Biochemist: The target is a YgiT-type zinc finger protein, with the sequence MKIEIEWLHDSYDNCETCGTSYAEGARVYVDGALAVDMSPVAHCLGGAHYSDSDVYSAILKHLGHEVLIRPEPASTQS
The starting antibody Fv, numbered sequentially along each chain, is VH: EVKLEESGGGLVQPGGSMKLSCAASGFNITPQKIDWVRQSPEKGLEWVAEIKNKQLEYATNYAESVKGRFTISRDDSRSVVYLQMNNLKPEDTGIYYCTGNNTQYWGQGTTLTVSS VL: DIVLTQSPASLAVSLGQRATISCRASESLKDSRADRLNWFQQKAGQPPKFLIYAATNLHSGVPARFSGSGSGTDFSLIIHPVEEDDTAVYFCQQHRYLPYTFGGGTKLEIK

This is the structural model for those sequences.
Amino acid sequence: MKIEIEWLHDSYDNCETCGTSYAEGARVYVDGALAVDMSPVAHCLGGAHYSDSDVYSAILKHLGHEVLIRPEPASTQS
Amino acid sequence: EVKLEESGGGLVQPGGSMKLSCAASGFNITPQKIDWVRQSPEKGLEWVAEIKNKQLEYATNYAESVKGRFTISRDDSRSVVYLQMNNLKPEDTGIYYCTGNNTQYWGQGTTLTVSS
Amino acid sequence: DIVLTQSPASLAVSLGQRATISCRASESLKDSRADRLNWFQQKAGQPPKFLIYAATNLHSGVPARFSGSGSGTDFSLIIHPVEEDDTAVYFCQQHRYLPYTFGGGTKLEIK
């Protein structure tokens, strides 16, 4: 199985309120087929943005894994 | 005009509840992740909560200091995000900002005062 | 939690000179794509204003006299030449790891 991540960037420069807006995201292909489409959209305030962890979680879910976040132990924040 | 506008702040006693609203004008929040950030003289700027878009199943995350007491939610059809705040403490006092475009844009803020 | 330590806490700079504000992170802010550090300007009575993203990229509409540098854990905001309008508190912010955290701020004054 081959997983390919296409990291993407978008910008939008026609917003009088925000100036240029920027967004990041990715497309992910599994064996050449589009599996995850988190294409970024930059817009004034209406854009779509995706972190690396968003992308990785989506890949795992696409492959049929259940992704759960365990509660942090109370004593480890810093 | 495109903006985020917070409302619902005010004076509340410790242990009380308050609900903040963040209304979007001139755009649709549907593809956005929205964050609440607060500011106080004692603690400065402090991230409070985030709510992700539908693609990410509206997943939420909270600062440890508010976890279990605050609930972030959204109504995409009305382009509004809410912050329900329960069991309020004096330490929650501050200006609450709604932020969009991955904190690139900040509303004007709404002030919460928790005092007896 | 990632601690962002800003220095100095306050800075007085003559008109036309260079101001340098430091932000040090307790862990690397670099992910697969960029250093996840932003800079903001906050004037009295206003919300923070976005200045710089990914440590070095100037947001549109921000004057070219602002710049950012650094990578990993050590970052700087540079203002040259300093103008009277630059009187503000400046914050760094990391958004690589939850909880997202801010520096304590640096107050810039024009003397």

Structural biologist: All structures and binding outcomes here are computed predictions, not measurements.

Biochemist: What does VH Pro31→Glu do in CDR-H1?

Structural biologist: Expected affinity is essentially unchanged. Glutamate lies against target Gly47 and Ala48 as proline does, and its charge finds no partner. Proline stays.

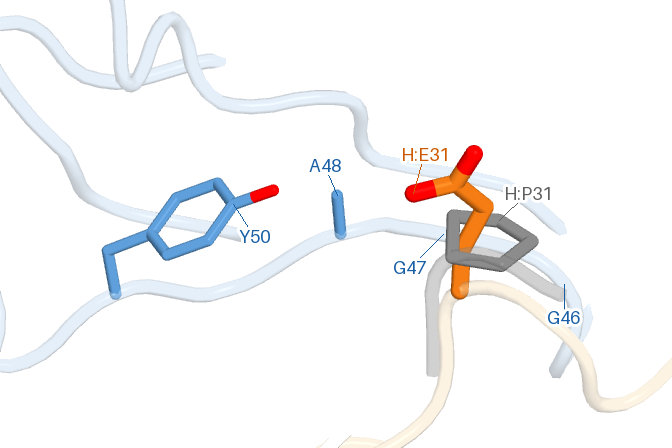
VH Pro31→Glu near target Gly47 and Ala48, with the old side chain gray, the new one orange and target residues blue. In every panel, a dashed line is a polar contact in that particular model; some don't hold up in repeat predictions, and the text doesn't count them.

Biochemist: And VL Asp31→Tyr, in CDR-L1?

Structural biologist: The modelled interface deteriorates sharply. Aspartate sits near the like charge of target Asp52, yet tyrosine leaves the complex without a reliable pose. Removing that apparent repulsion is not enough; perhaps the aspartate shapes its loop.

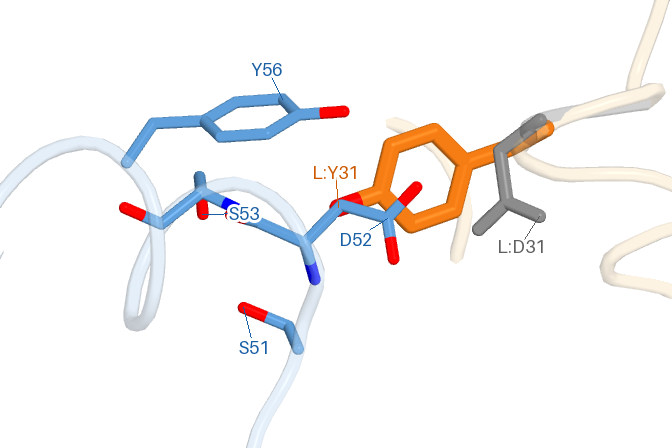
VL Asp31→Tyr, laid onto the earlier pose, near target Asp52.

Biochemist: What about VL Arg36→Lys in the same loop?

Structural biologist: It is expected to reduce affinity. Arginine forms a salt bridge with target Glu24, whereas the lysine variant cannot be placed confidently. Positive charge alone seems insufficient, so arginine's reach and broad guanidinium group may matter.

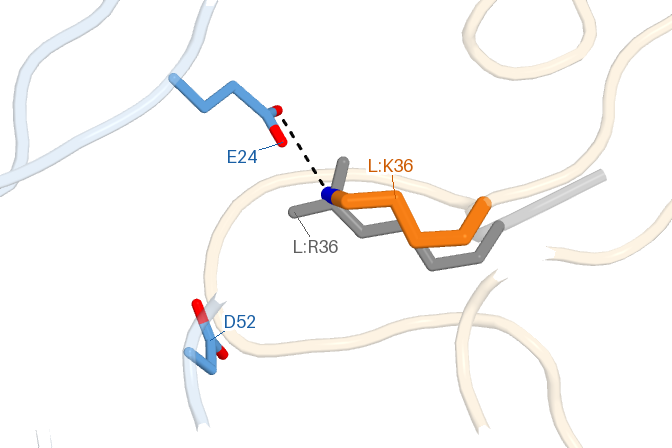
VL Arg36→Lys near target Glu24 and Asp52.

Biochemist: And VL Arg36→His?

Structural biologist: Predicted affinity falls here too, and the pose is again uncertain. Histidine is shorter and mostly neutral, probably a poor partner for target Glu24. Arginine stays.

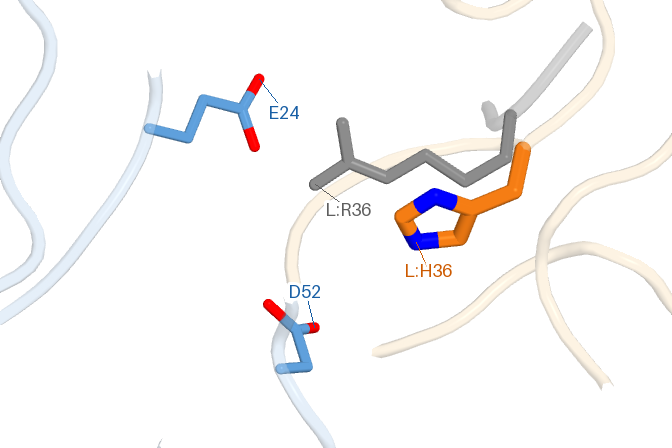
VL Arg36→His near target Glu24 and Asp52.

Biochemist: How does VL Tyr53→Ile fare in the framework?

Structural biologist: The modelled interface deteriorates. Tyrosine rests against target Tyr22, while isoleucine makes no consistent contact, presumably because it lacks the ring's reach and flat face.

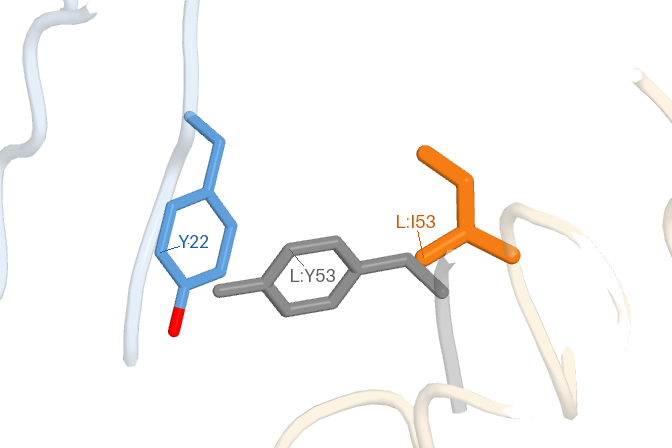
VL Tyr53→Ile near target Tyr22.

Biochemist: What happens with VL His59→Trp in CDR-L2?

Structural biologist: Affinity is expected to drop. Histidine hydrogen-bonds to the backbone of target Cys18 and Thr20. Tryptophan instead lies against target Thr20, Ser21 and Tyr22, and that packing apparently cannot replace the polar bonds.

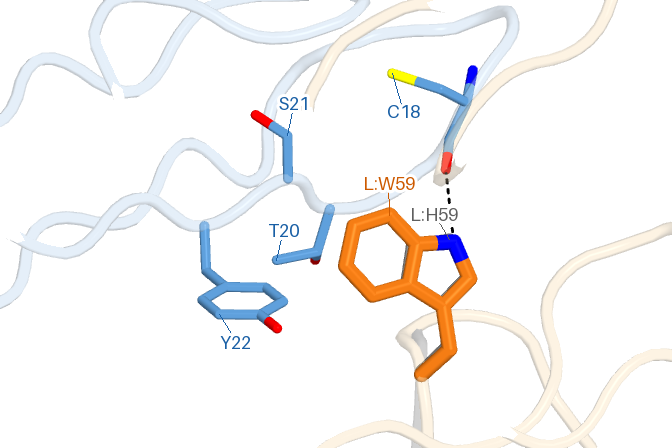
VL His59→Trp near target Cys18, Thr20, Ser21 and Tyr22.

Biochemist: Suppose it comes in the combination VH Phe27→Leu/VL Ser32→Lys/VL His59→Trp?

Structural biologist: The expected loss of affinity is large, and no dependable pose emerges. Originally, VH Phe27 touches target Leu45 and VL Ser32 hydrogen-bonds to target Asp52. Tryptophan alone costs less, so the other substitutions probably add harm, though I cannot separate them.

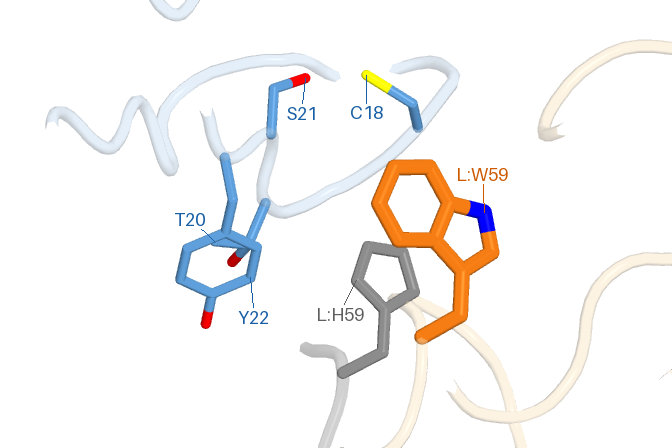
VL His59→Trp, from the combined design, near target Cys18, Thr20 and Tyr22.

Biochemist: What about VH Asn102→Ser/VL Arg33→Gly/VL Ser60→Ala?

Structural biologist: The modelled interface deteriorates greatly, leaving no trustworthy pose. VH Asn102 only grazes target His49, and VL Ser60 hydrogen-bonds to target Thr20. VL Arg33 does more, packing against target Trp7, forming a salt bridge with Glu24 and bonding to the backbone of Leu8 and Gly25. Losing that side chain is a plausible cause, but it is not isolated.

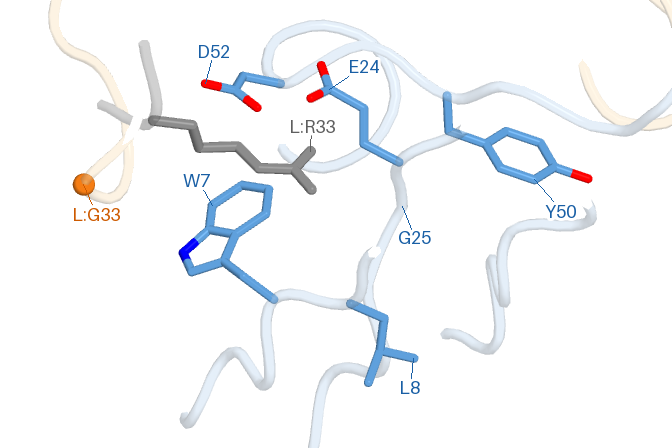
VL Arg33→Gly near target Trp7, Leu8, Glu24 and Gly25.

Biochemist: And VH Leu56→Arg/VL Arg33→Glu/VL Arg36→His?

Structural biologist: This is expected to reduce affinity severely, and the binding mode is unresolved. Both VL arginines that pair with target Glu24 are gone, one replaced by a potentially repelling acid. The CDR-H2 leucine, which nestles against target Met38, Tyr50 and Asp54, also becomes charged. Any of these could contribute, so the starting design remains the best so far.

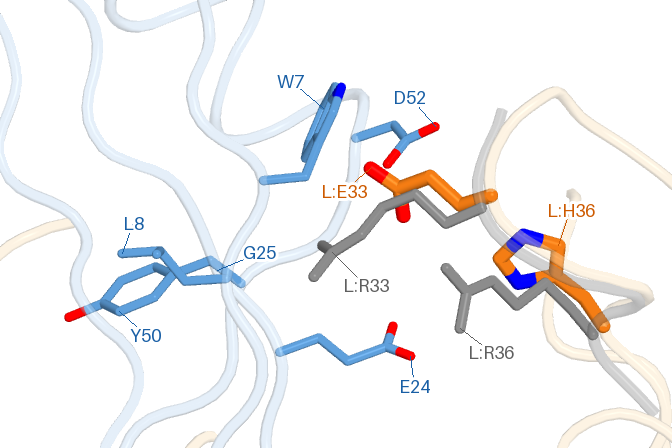
VL Arg33→Glu/VL Arg36→His, laid onto the earlier pose, near target Trp7, Glu24 and Asp52.

Biochemist: What does VH Gln32→Asp do in CDR-H1?

Structural biologist: It is expected to enhance affinity. Glutamine contacts target Leu45 and Gly46, bonding to the Leu45 backbone. Aspartate instead hydrogen-bonds to target His43 and the Gly47 backbone while packing against Gly46 and Gly47, so a short acceptor seems to suit this loop.

Elsewhere, VH Val2 gains a backbone hydrogen bond to target Thr17 and VH Phe27 reaches target His43, although VH Pro31 and VL Ser60 lose some packing. This becomes the best design so far.

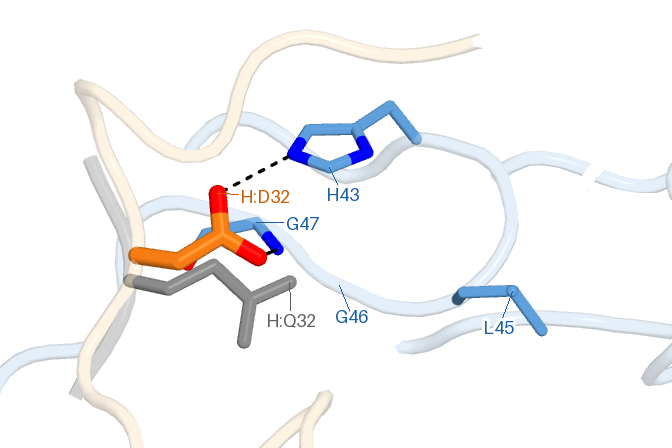
VH Gln32→Asp near target His43, Leu45, Gly46 and Gly47.

Biochemist: On that background, what about VH Asn28→Thr/VH Thr103→Ile/VL Leu98→Thr?

Structural biologist: The modelled interface improves, and all three carry forward. The contacts do not explain why. VH position 28 brushes target His43 before and after, VH position 103 has no stable contact either way, and VL position 98 loses a faint touch on target Glu72. No single substitution can take the credit.

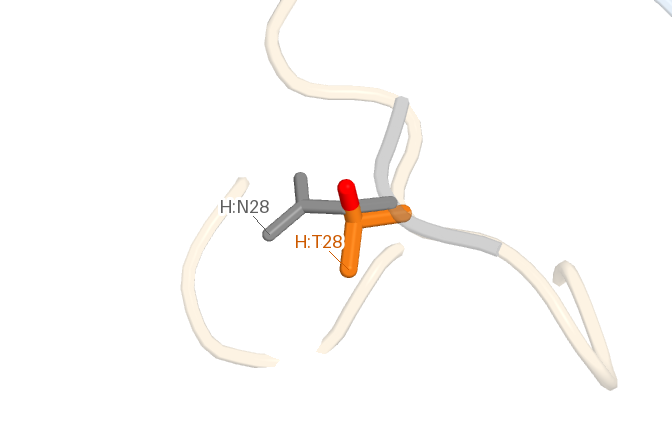
VH Asn28→Thr, with no target residue close enough to be drawn.

Biochemist: How about VL Asp31→Leu/VL Arg33→Asn/VL Ser60→Leu?

Structural biologist: Predicted affinity falls steeply, with no reliable pose. In the best design so far, VL Asp31 touches target Asp52, VL Arg33 forms salt bridges with target Glu24 and Asp52, and VL Ser60 bonds to target Thr20. Asparagine cannot supply those bridges, and the leucine side chains cannot hydrogen-bond, but their individual effects are unknown.

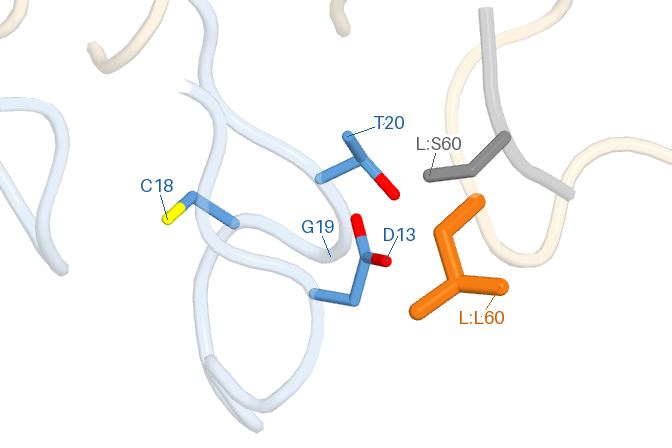
VL Ser60→Leu near target Cys18, Gly19 and Thr20.

Biochemist: And VH Tyr105→Phe, in CDR-H3?

Structural biologist: The modelled interface is about as good as before. The ring still meets target Leu45 and trades Thr17 for Cys18, suggesting the hydroxyl matters little. Tyrosine is retained.

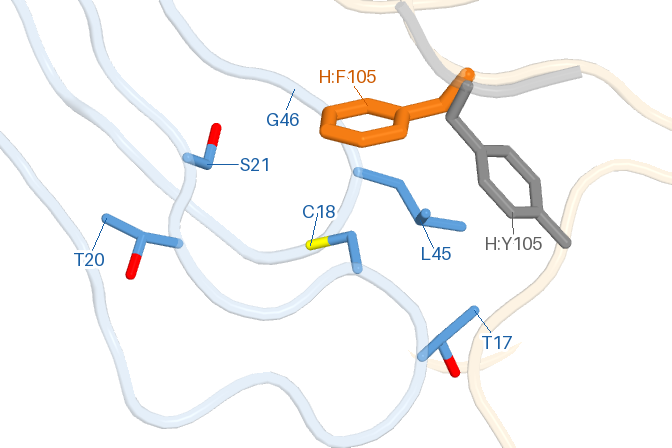
VH Tyr105→Phe near target Thr17, Cys18 and Leu45.

Biochemist: What of VL Ser60→Thr, in CDR-L2?

Structural biologist: Expected affinity holds level. Threonine keeps a hydroxyl and reproduces serine's hydrogen bonds to the side chain and backbone of target Thr20. Serine stays.

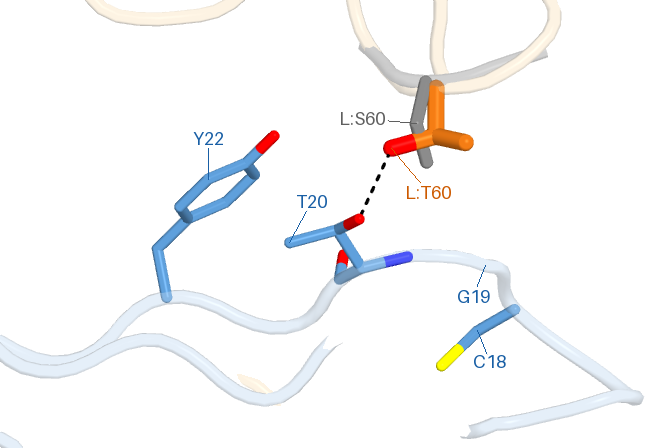
VL Ser60→Thr near target Gly19 and Thr20.

Biochemist: What does VH Gln104→Arg do in CDR-H3?

Structural biologist: The modelled interface improves. Glutamine has no persistent contact, whereas arginine lies against target Tyr22; its length and flat, charged tip plausibly suit an aromatic ring.

VH Asn101 also gains packing on target Ser21 and a bond to the Tyr22 backbone, while giving up one to His49. VL His59 gains contact with target Thr20, and VH Pro31 and Asp32 lose some packing. This is now the best design so far.

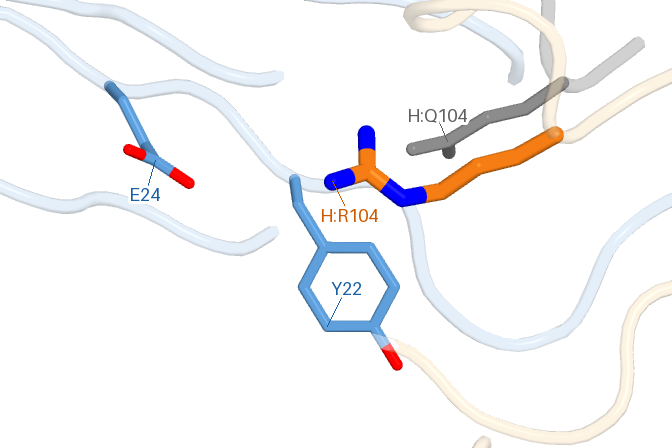
VH Gln104→Arg near target Tyr22 and Glu24.

Biochemist: And VL Ser60→Ala on its own?

Structural biologist: Predicted affinity barely moves, and serine is kept. Alanine loses the hydrogen bonds to target Thr20 and only skims Thr20 and Tyr22, so those bonds seem dispensable. That points toward the other substitutions in the earlier combination containing this alanine, although the background differs.

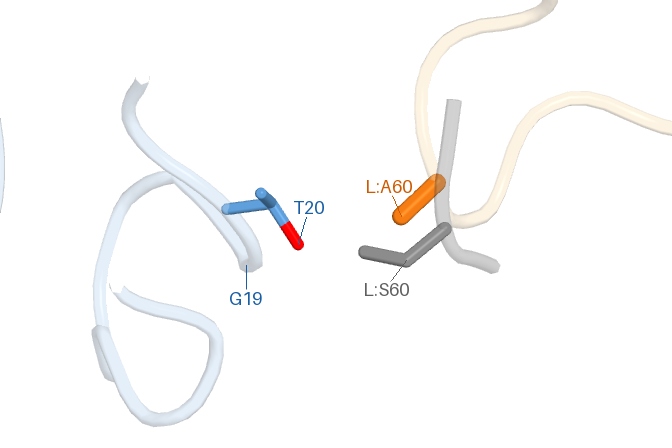
VL Ser60→Ala near target Gly19 and Thr20.

Biochemist: Which design is best overall?

Structural biologist: The one carrying VH Asn28→Thr/VH Gln32→Asp/VH Thr103→Ile/VH Gln104→Arg/VL Leu98→Thr. It has a confidently modelled interface and is expected to bind far more strongly than the start. Its sequence is VH: EVKLEESGGGLVQPGGSMKLSCAASGFTITPDKIDWVRQSPEKGLEWVAEIKNKQLEYATNYAESVKGRFTISRDDSRSVVYLQMNNLKPEDTGIYYCTGNNIRYWGQGTTLTVSS VL: DIVLTQSPASLAVSLGQRATISCRASESLKDSRADRLNWFQQKAGQPPKFLIYAATNLHSGVPARFSGSGSGTDFSLIIHPVEEDDTAVYFCQQHRYTPYTFGGGTKLEIK

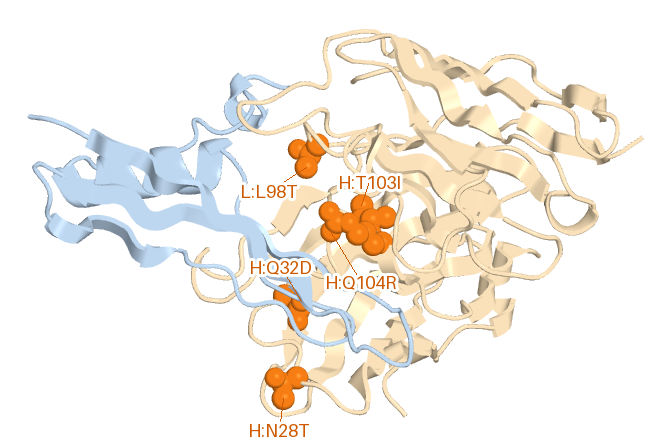
The final complex, with the target pale blue, the binder pale orange and side chains that differ from the start as orange spheres.

Biochemist: So what does this target want from a binder?

Structural biologist: The predictions favor arginine at VL 36 facing target Glu24, and probably at VL 33 between Glu24 and Asp52, although that position changes only in combinations. Around target Tyr22 they favor VL Tyr53's ring and VH Arg104's long side chain, with VL His59 hydrogen-bonding nearby.

The target loop from His43 to Gly47 suits a short acceptor, VH Asp32, with VH Val2, Phe27 and an aromatic at VH 105 covering Leu45. In CDR-H2, VH Lys52 pairs with target Asp54, while VH Asn53 and Leu56 meet target Tyr50, though none is varied alone.

VH 31 tolerates glutamate, and VL 60 accepts small side chains. The predictions argue against replacing the CDR-L1 arginines, swapping VL Tyr53 for isoleucine, or putting bulky aromatics in place of VL Asp31 or His59.